The target was a PIN domain-containing protein from the DPANN group.

Target sequence: MSEGRYFYDTNAICEILKGNPAYKERSKAGGSTTLFNLAELNYSLKRQGKERADEQTTDYASCLVDVTVADVLEAMSLRVMRRAFSVPDAIGYVVAKRLGLKFLTGDKEFQGMDNVEFVK

Starting minibinder sequence: SLEDEYQPLLKEALKIAEENDFDKEIIQVVEFIASFPIDDFSKTFAQSLIQFAKELVQALKDKAEKQKQ

This is the structural model for those sequences.
Amino acid sequence: MSEGRYFYDTNAICEILKGNPAYKERSKAGGSTTLFNLAELNYSLKRQGKERADEQTTDYASCLVDVTVADVLEAMSLRVMRRAFSVPDAIGYVVAKRLGLKFLTGDKEFQGMDNVEFVK
Amino acid sequence: SLEDEYQPLLKEALKIAEENDFDKEIIQVVEFIASFPIDDFSKTFAQSLIQFAKELVQALKDKAEKQKQ
């Protein structure tokens, strides 16, 4: 049963790792992410000097869902119309929709969009 | 190194996209993927990215063939 599961964008994972209470129940609900989000997460954690960056990133490996090249191409078509979307967010949004996952993000560019749960 | 396996794949993907005049957004995603500091990642994670890069090259080759119709 995959109902009620989230797609975590990179920022959502960062907020979960920080222990942000706004993400507590959403973290418990479970979710998925992509290689592109974990790459971005790993880089962000390393720039912050986090000694456990690889371990923290790898902890989310069980949440990985496959991204097809078709997903990437669709996401880039979306970015033509929504230039403010980052590459990982555009891909994550497309993947989330394809898999019936709710896209969990703190990025205001997604607020009010279909299949998005915005958390400030 | 894993970087030595990774970068040629992304260079090939970029070459395909440029030679076939693919949309700028496709070139941008290839450049984004190429920018990952893969030698800084865990071995397992880096190997997954290398596998995705191989699939990307093949998909772009297939896209280029369809455009030649």
């Amino acid at each position: 049963m995959s109902e009620g599961r989230y797609f975590y964008d990179t920022n959502a994972i960062c907020e979960i790792l920080k222990g942000n209470p706004a993400y507590k129940e959403r973290s418990k609900a479970g979710g998925s992410t992509t290689l592109f989000n974990l790459a971005e997460l790993n880089y962000s954690l390393k720039r912050q000097g986090k000694e456990r960056a690889d371990e923290q990133t790898t902890d989310y490996a069980s949440c990985l869902v496959d991204v097809t090249v078709a997903d990437v191409l669709e996401a880039m078509s979306l970015r033509v119309m929504r230039r403010a979307f980052s590459v990982p967010d555009a891909i994550g949004y497309v993947v989330a929709k394809r898999l019936g996952l709710k896209f969990l993000t703190g990025d205001k560019e997604f607020q009010g969009m279909d299949n998005v749960e915005f958390v400030k | 190194s894993l970087e030595d396996e990774y970068q040629p794949l992304l260079k090939e993907a970029l070459k395909i996209a440029e030679e076939n005049d693919f949309d700028k957004e496709i070139i941008q995603v290839v450049e984004f993927i190429a920018s990952f500091p893969i030698d800084d990642f865990s071995k397992t994670f880096a190997q997954s990215l290398i596998q995705f890069a191989k699939e990307l090259v093949q998909a772009l080759k297939d896209k280029a063939e369809k455009q030649k119709q």

All structures and changes in binding described here were computed, not measured.

## Design 1

Gln28Tyr/Ala59Arg replaced a helix 2 glutamine that hydrogen-bonded to target Arg79 and a helix 3 alanine that lay against target Val69. The design ranked worse than the starting sequence, which remained the incumbent. No reliable binding mode emerged; losing the hydrogen bond or crowding Val69 may have been responsible.

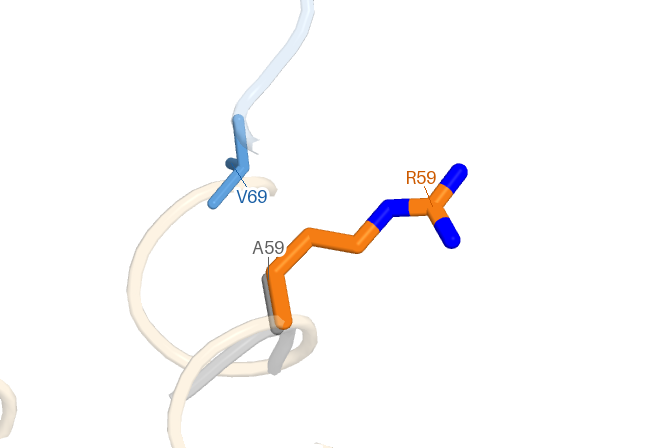
Ala59Arg beside target Val69, with the old side chain in gray, the new one in orange and target residues in blue. Dashes in these pictures mark polar contacts in a single prediction; some don't hold up in repeat predictions, and the text doesn't count them.

## Design 2

Before Glu25Lys/Phe32Met/Phe52Trp, binder Glu25 touched target Met76 and Val80, Phe32 touched target Val87 and Pro88, and Phe52 touched target Phe36, Val69 and Val72. Predicted affinity fell. The binder's placement was uncertain, and either charge reversal at position 25 or loss of the ring at 32 could have contributed.

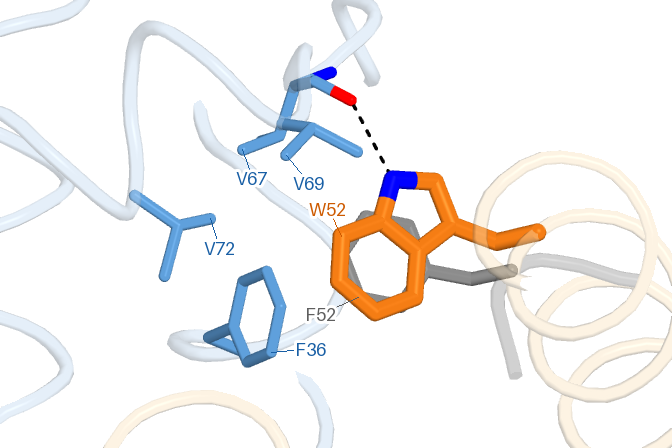
Phe52Trp among target Phe36, Val67, Val69 and Val72.

## Design 3

Ile26Tyr/Asp40Gly/Phe45Met altered an isoleucine on target Leu73, a loop aspartate whose backbone hydrogen-bonded to target Lys46, and a phenylalanine on target Leu35, Leu38 and Ala39. The design scored about level with the incumbent and was not adopted. Tyr26 additionally reached target Met76, but Gly40 made no stable contact and Met45 kept only Leu35, so gains and losses may have cancelled.

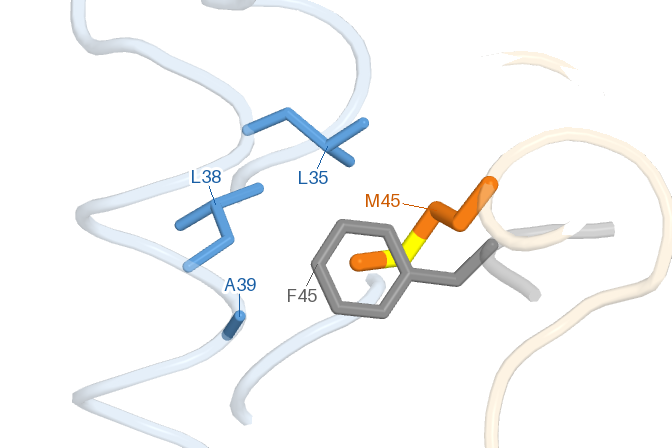
Phe45Met beside target Leu35, Leu38 and Ala39.

## Design 4

Phe32Leu/Phe41Tyr changed the helix 2 ring on target Val87 and Pro88 and the loop ring on target Ala39 and Asn42. The pair was computed to be unfavorable. No dependable complex was obtained; leucine may have covered too little surface, or the tyrosine hydroxyl may have fitted poorly.

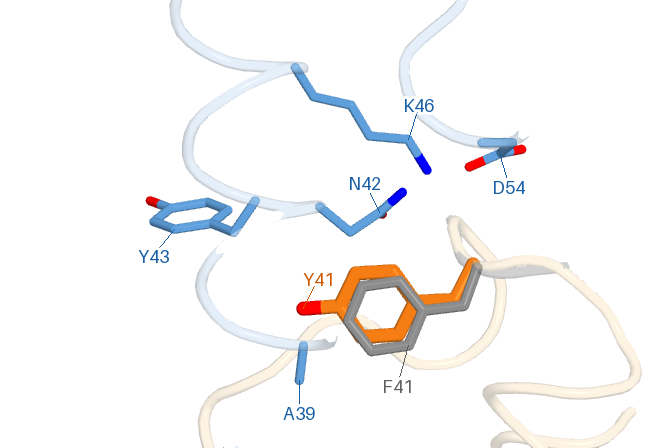
Phe41Tyr superimposed on the incumbent's pose, near target Ala39, Asn42 and Tyr43.

## Design 5

Glu25Gln/Phe32Trp/Phe36Leu involved the glutamate on target Met76 and Val80, the ring on target Val87 and Pro88, and a loop phenylalanine touching target Phe36 and Ala39. Predicted affinity rose, and this design became the incumbent. Gln25 added a hydrogen bond to target Arg79 and Trp32 extended to target Phe36, while Leu36 retained only Ala39. The amide and the broader ring plausibly helped, although neither was tested alone.

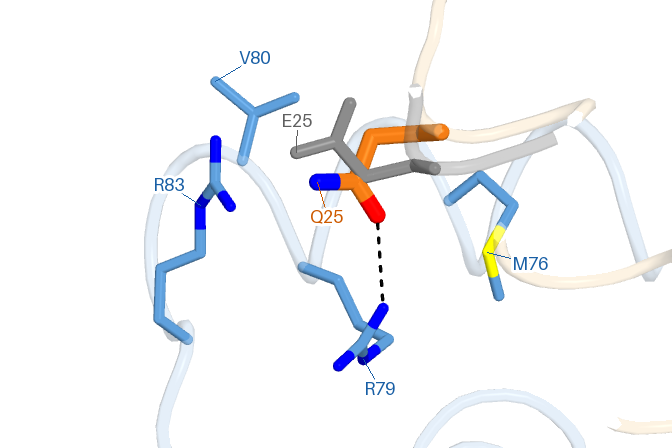
Glu25Gln with target Met76, Arg79, Val80 and Arg83.

## Design 6

In helix 3, Phe52Trp/Glu55Lys replaced a ring resting on target Phe36 and a glutamate grazing target Val69. The design scored above the incumbent and succeeded it. Trp52 contacted target Phe36, Val67 and Val72 and hydrogen-bonded to the Val67 backbone, whereas Lys55 only brushed target Asp66. Indole offers a donor that phenylalanine lacks, which probably suited this site and suggested that the loss in design 2 arose from the accompanying substitutions.

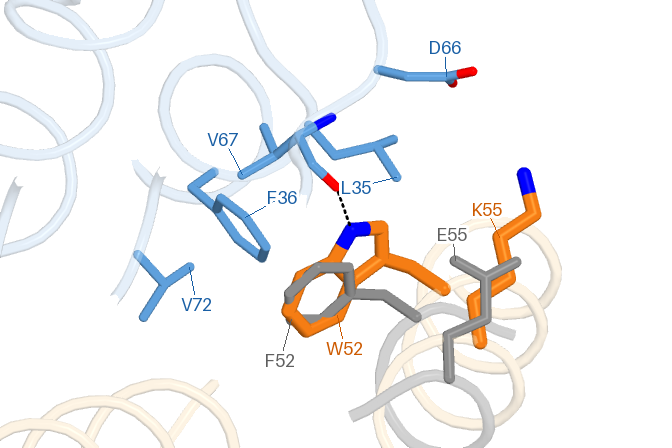
Phe52Trp/Glu55Lys near target Phe36, Asp66, Val67 and Val72.

## Design 7

Phe41Leu/Phe45Arg removed the rings lying against target Ala39 and Asn42 and against target Leu35, Leu38 and Ala39, respectively. Predicted affinity fell sharply. The binder could not be placed with confidence, perhaps because a charge had entered a hydrophobic patch while the loop lost aromatic packing.

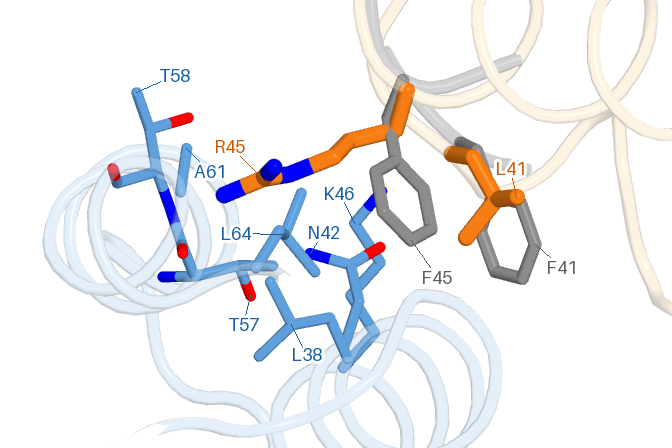
Phe41Leu/Phe45Arg overlaid on the incumbent's pose, near target Leu38, Asn42 and Lys46.

## Design 8

Ser42Glu/Trp52Glu exchanged a loop serine without lasting target contact and the tryptophan on target Phe36, Val67 and Val72. The design ranked far worse. Its contacts were unresolved, but glutamate could presumably replace neither the indole's nonpolar surface nor its hydrogen-bond donor.

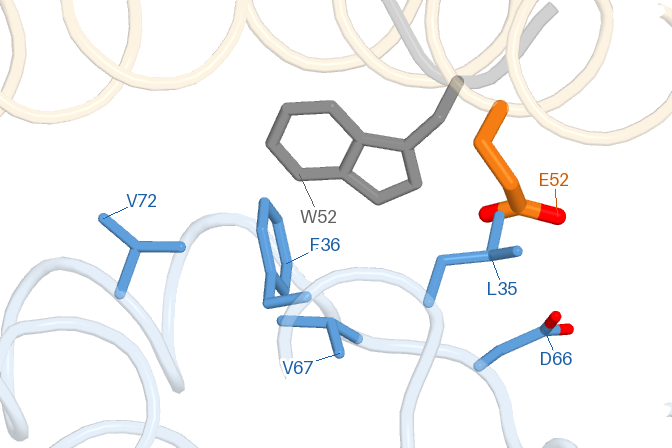
Trp52Glu amid target Phe36, Asp66, Val67 and Val72.

## Design 9

Phe41Asn/Ala59Val/Lys63Arg affected the ring on target Ala39 and Asn42, the alanine on target Val69, and a helix 3 lysine with no persistent partner. Together they were predicted to diminish binding greatly. No convincing arrangement was found; lost loop packing or added bulk at position 59 may explain the decline.

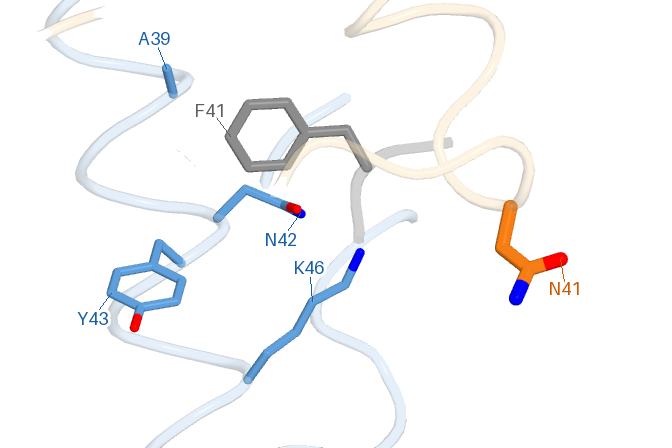
Phe41Asn placed on the incumbent's pose, beside target Ala39, Asn42 and Tyr43.

## Design 10

Of the binder residues changed in Leu36Ala/Ser42Ala/Leu60Phe, only Leu36 consistently touched the target, at Ala39. The design scored far below the incumbent. Without a trustworthy complex the cause remained unclear, although trimming two loop side chains might have altered the loop's shape.

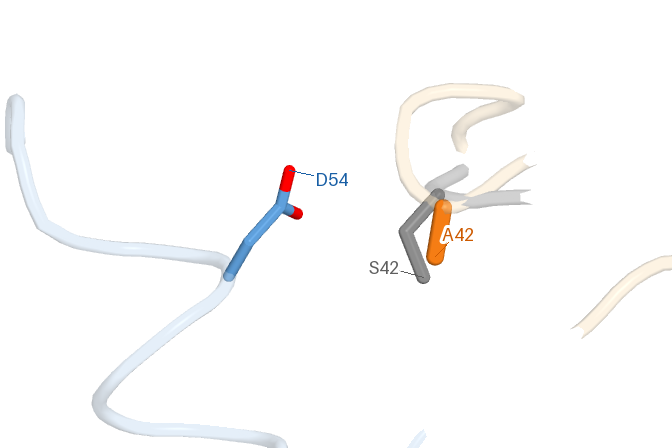
Ser42Ala superimposed on the incumbent's pose, near target Asp54.

## Design 11

Ile26Leu/Phe45Leu replaced the isoleucine on target Leu73 and the ring on target Leu35, Leu38 and Ala39. The design ranked better, and both substitutions were carried forward. Leu26 stayed on Leu73, while Leu45 met target Leu38, Ala39 and Asn42. Position 45 apparently did not require a ring, though the contacts did not reveal which leucine supplied the gain.

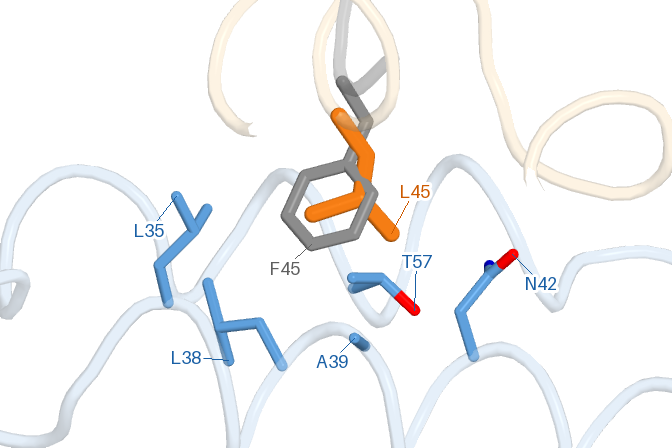
Phe45Leu among target Leu35, Leu38, Ala39 and Asn42.

## Design 12

Leu45Ile/Leu49Tyr altered two helix 3 leucines, one on target Leu38, Ala39 and Asn42, the other on target Leu35 and Phe36. This combination was computed to be strongly unfavorable. Ile45 touched target Ala61 instead, Tyr49 lay against Leu35 and hydrogen-bonded to its backbone, and binder Pro37 left target Tyr43. Beta-branching or the larger tyrosine may have displaced the helix and loop.

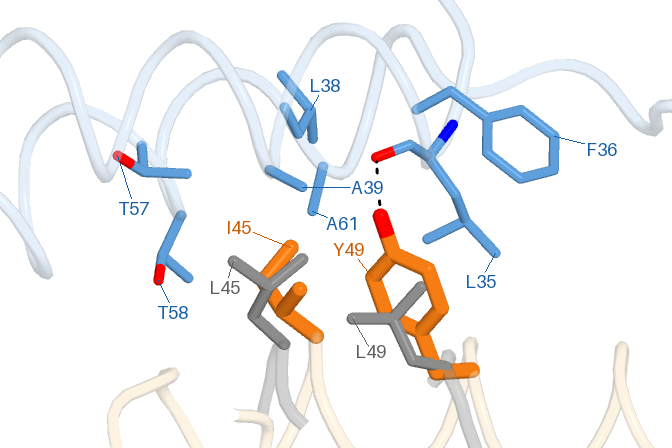
Leu45Ile/Leu49Tyr with target Leu35, Phe36, Leu38 and Ala61.

## Design 13

Asp23Ala/Ser48Gln changed a loop aspartate lacking stable target contact and a helix 3 serine on target Leu35. Predicted affinity rose substantially, giving a new incumbent. Ala23 still had no steady partner and Gln48 remained on Leu35, so local contacts explained little. Elsewhere, binder Gln28 engaged target Met76 and Arg79, and binder Leu49 reached target Ala39, suggesting that the binder had settled differently.

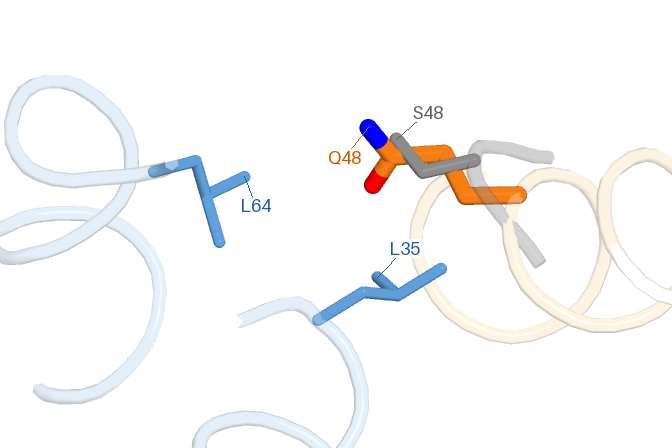
Ser48Gln beside target Leu35 and Leu64.

## Design 14

In the loop, Phe41Asp/Ser42Asn replaced the ring now on target Ala39 and Tyr43 and a serine skimming target Asn42, Lys46 and Asp54. The design ranked far worse. No binding mode was well defined, plausibly because a carboxylate was a poor substitute for aromatic packing.

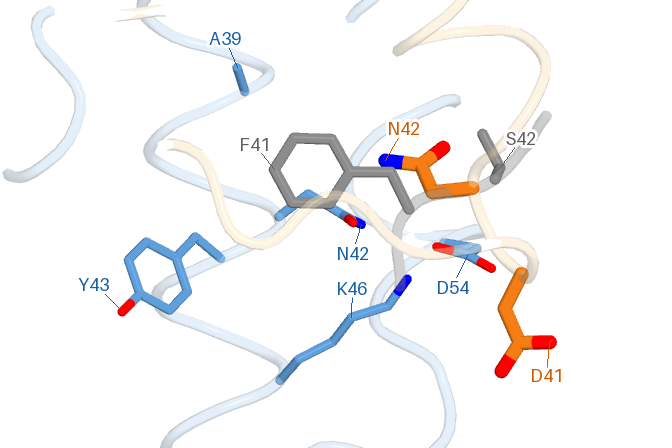
Phe41Asp/Ser42Asn overlaid on the incumbent's pose, near target Ala39, Tyr43, Lys46 and Asp54.

## Design 15

Gln25Thr/Val29Leu/Ile33Met ran along helix 2, where Gln25 hydrogen-bonded to target Ser77, Val29 touched target Phe36, Val72, Met76 and Ile91, and Ile33 scarcely reached target Phe36. The set was predicted to boost binding and was retained. Thr25 rested on Met76, Leu29 on Val72 and Met76, and Met33 on Phe36. A better nonpolar fit along this helix may have outweighed the lost hydrogen bonds and some lost helix 3 packing.

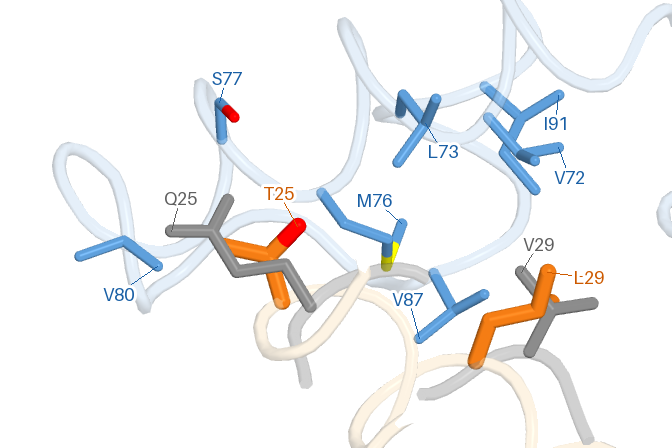
Gln25Thr/Val29Leu near target Val72, Met76 and Ser77.

## Design 16

Ala23Val/Ala59Leu enlarged two alanines, the first marginally in contact with target Leu73 and the second against target Val69. Predicted affinity fell steeply. The complex could not be modelled reliably, but one or both sites may have lacked room for a larger side chain.

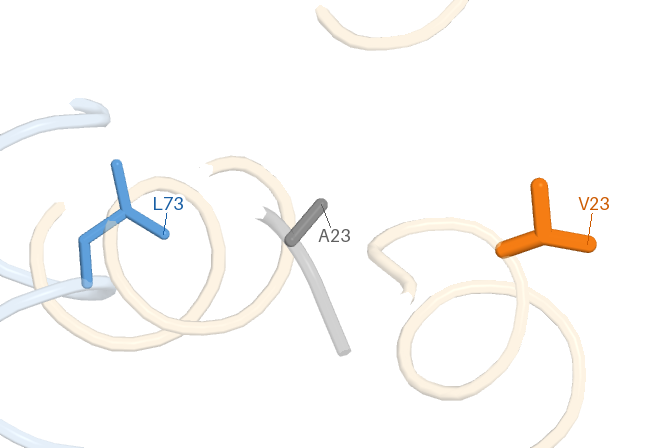
Ala23Val placed on the incumbent's pose, beside target Leu73.

## The resulting interface

Design 15 was the best overall and ranked far better than the starting minibinder.

Final sequence: SLEDEYQPLLKEALKIAEENDFAKTLIQLVEWMASLPIDDFSKTLAQQLIQWAKKLVQALKDKAEKQKQ

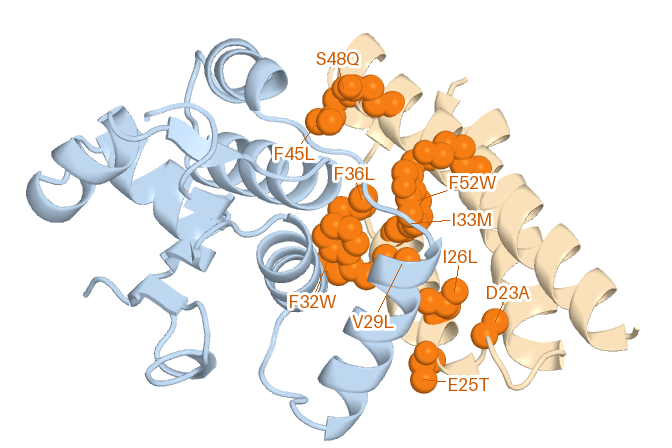
The final complex, with the target in pale blue, the binder in pale orange and side chains differing from the start as orange spheres.

The predictions favored a largely hydrophobic interface spanning two binder helices and their connecting loop. On helix 2, Thr25, Leu26 and Leu29 covered the target's Val72, Leu73 and Met76 patch, while the Gln28 amide hydrogen-bonded to target Arg79. A broad aromatic, Trp32, spanned target Phe36, Val87 and Pro88, with flexible Met33 alongside. The loop placed Pro37 and Phe41 against target Tyr43 and offered the Asp40 backbone to target Lys46. On helix 3, the preference was for leucines at 45 and 49, glutamine at 48, and tryptophan at 52, which combined packing with a hydrogen bond to the target's Val67 backbone.

The predictions disfavored designs that replaced binder Phe41 or Ser42, removed the ring at 32, put a charge at 45 or 52, paired Ile45 with Tyr49, or enlarged Ala59. Because every substitution was accompanied by others, these preferences remained inferences from combinations.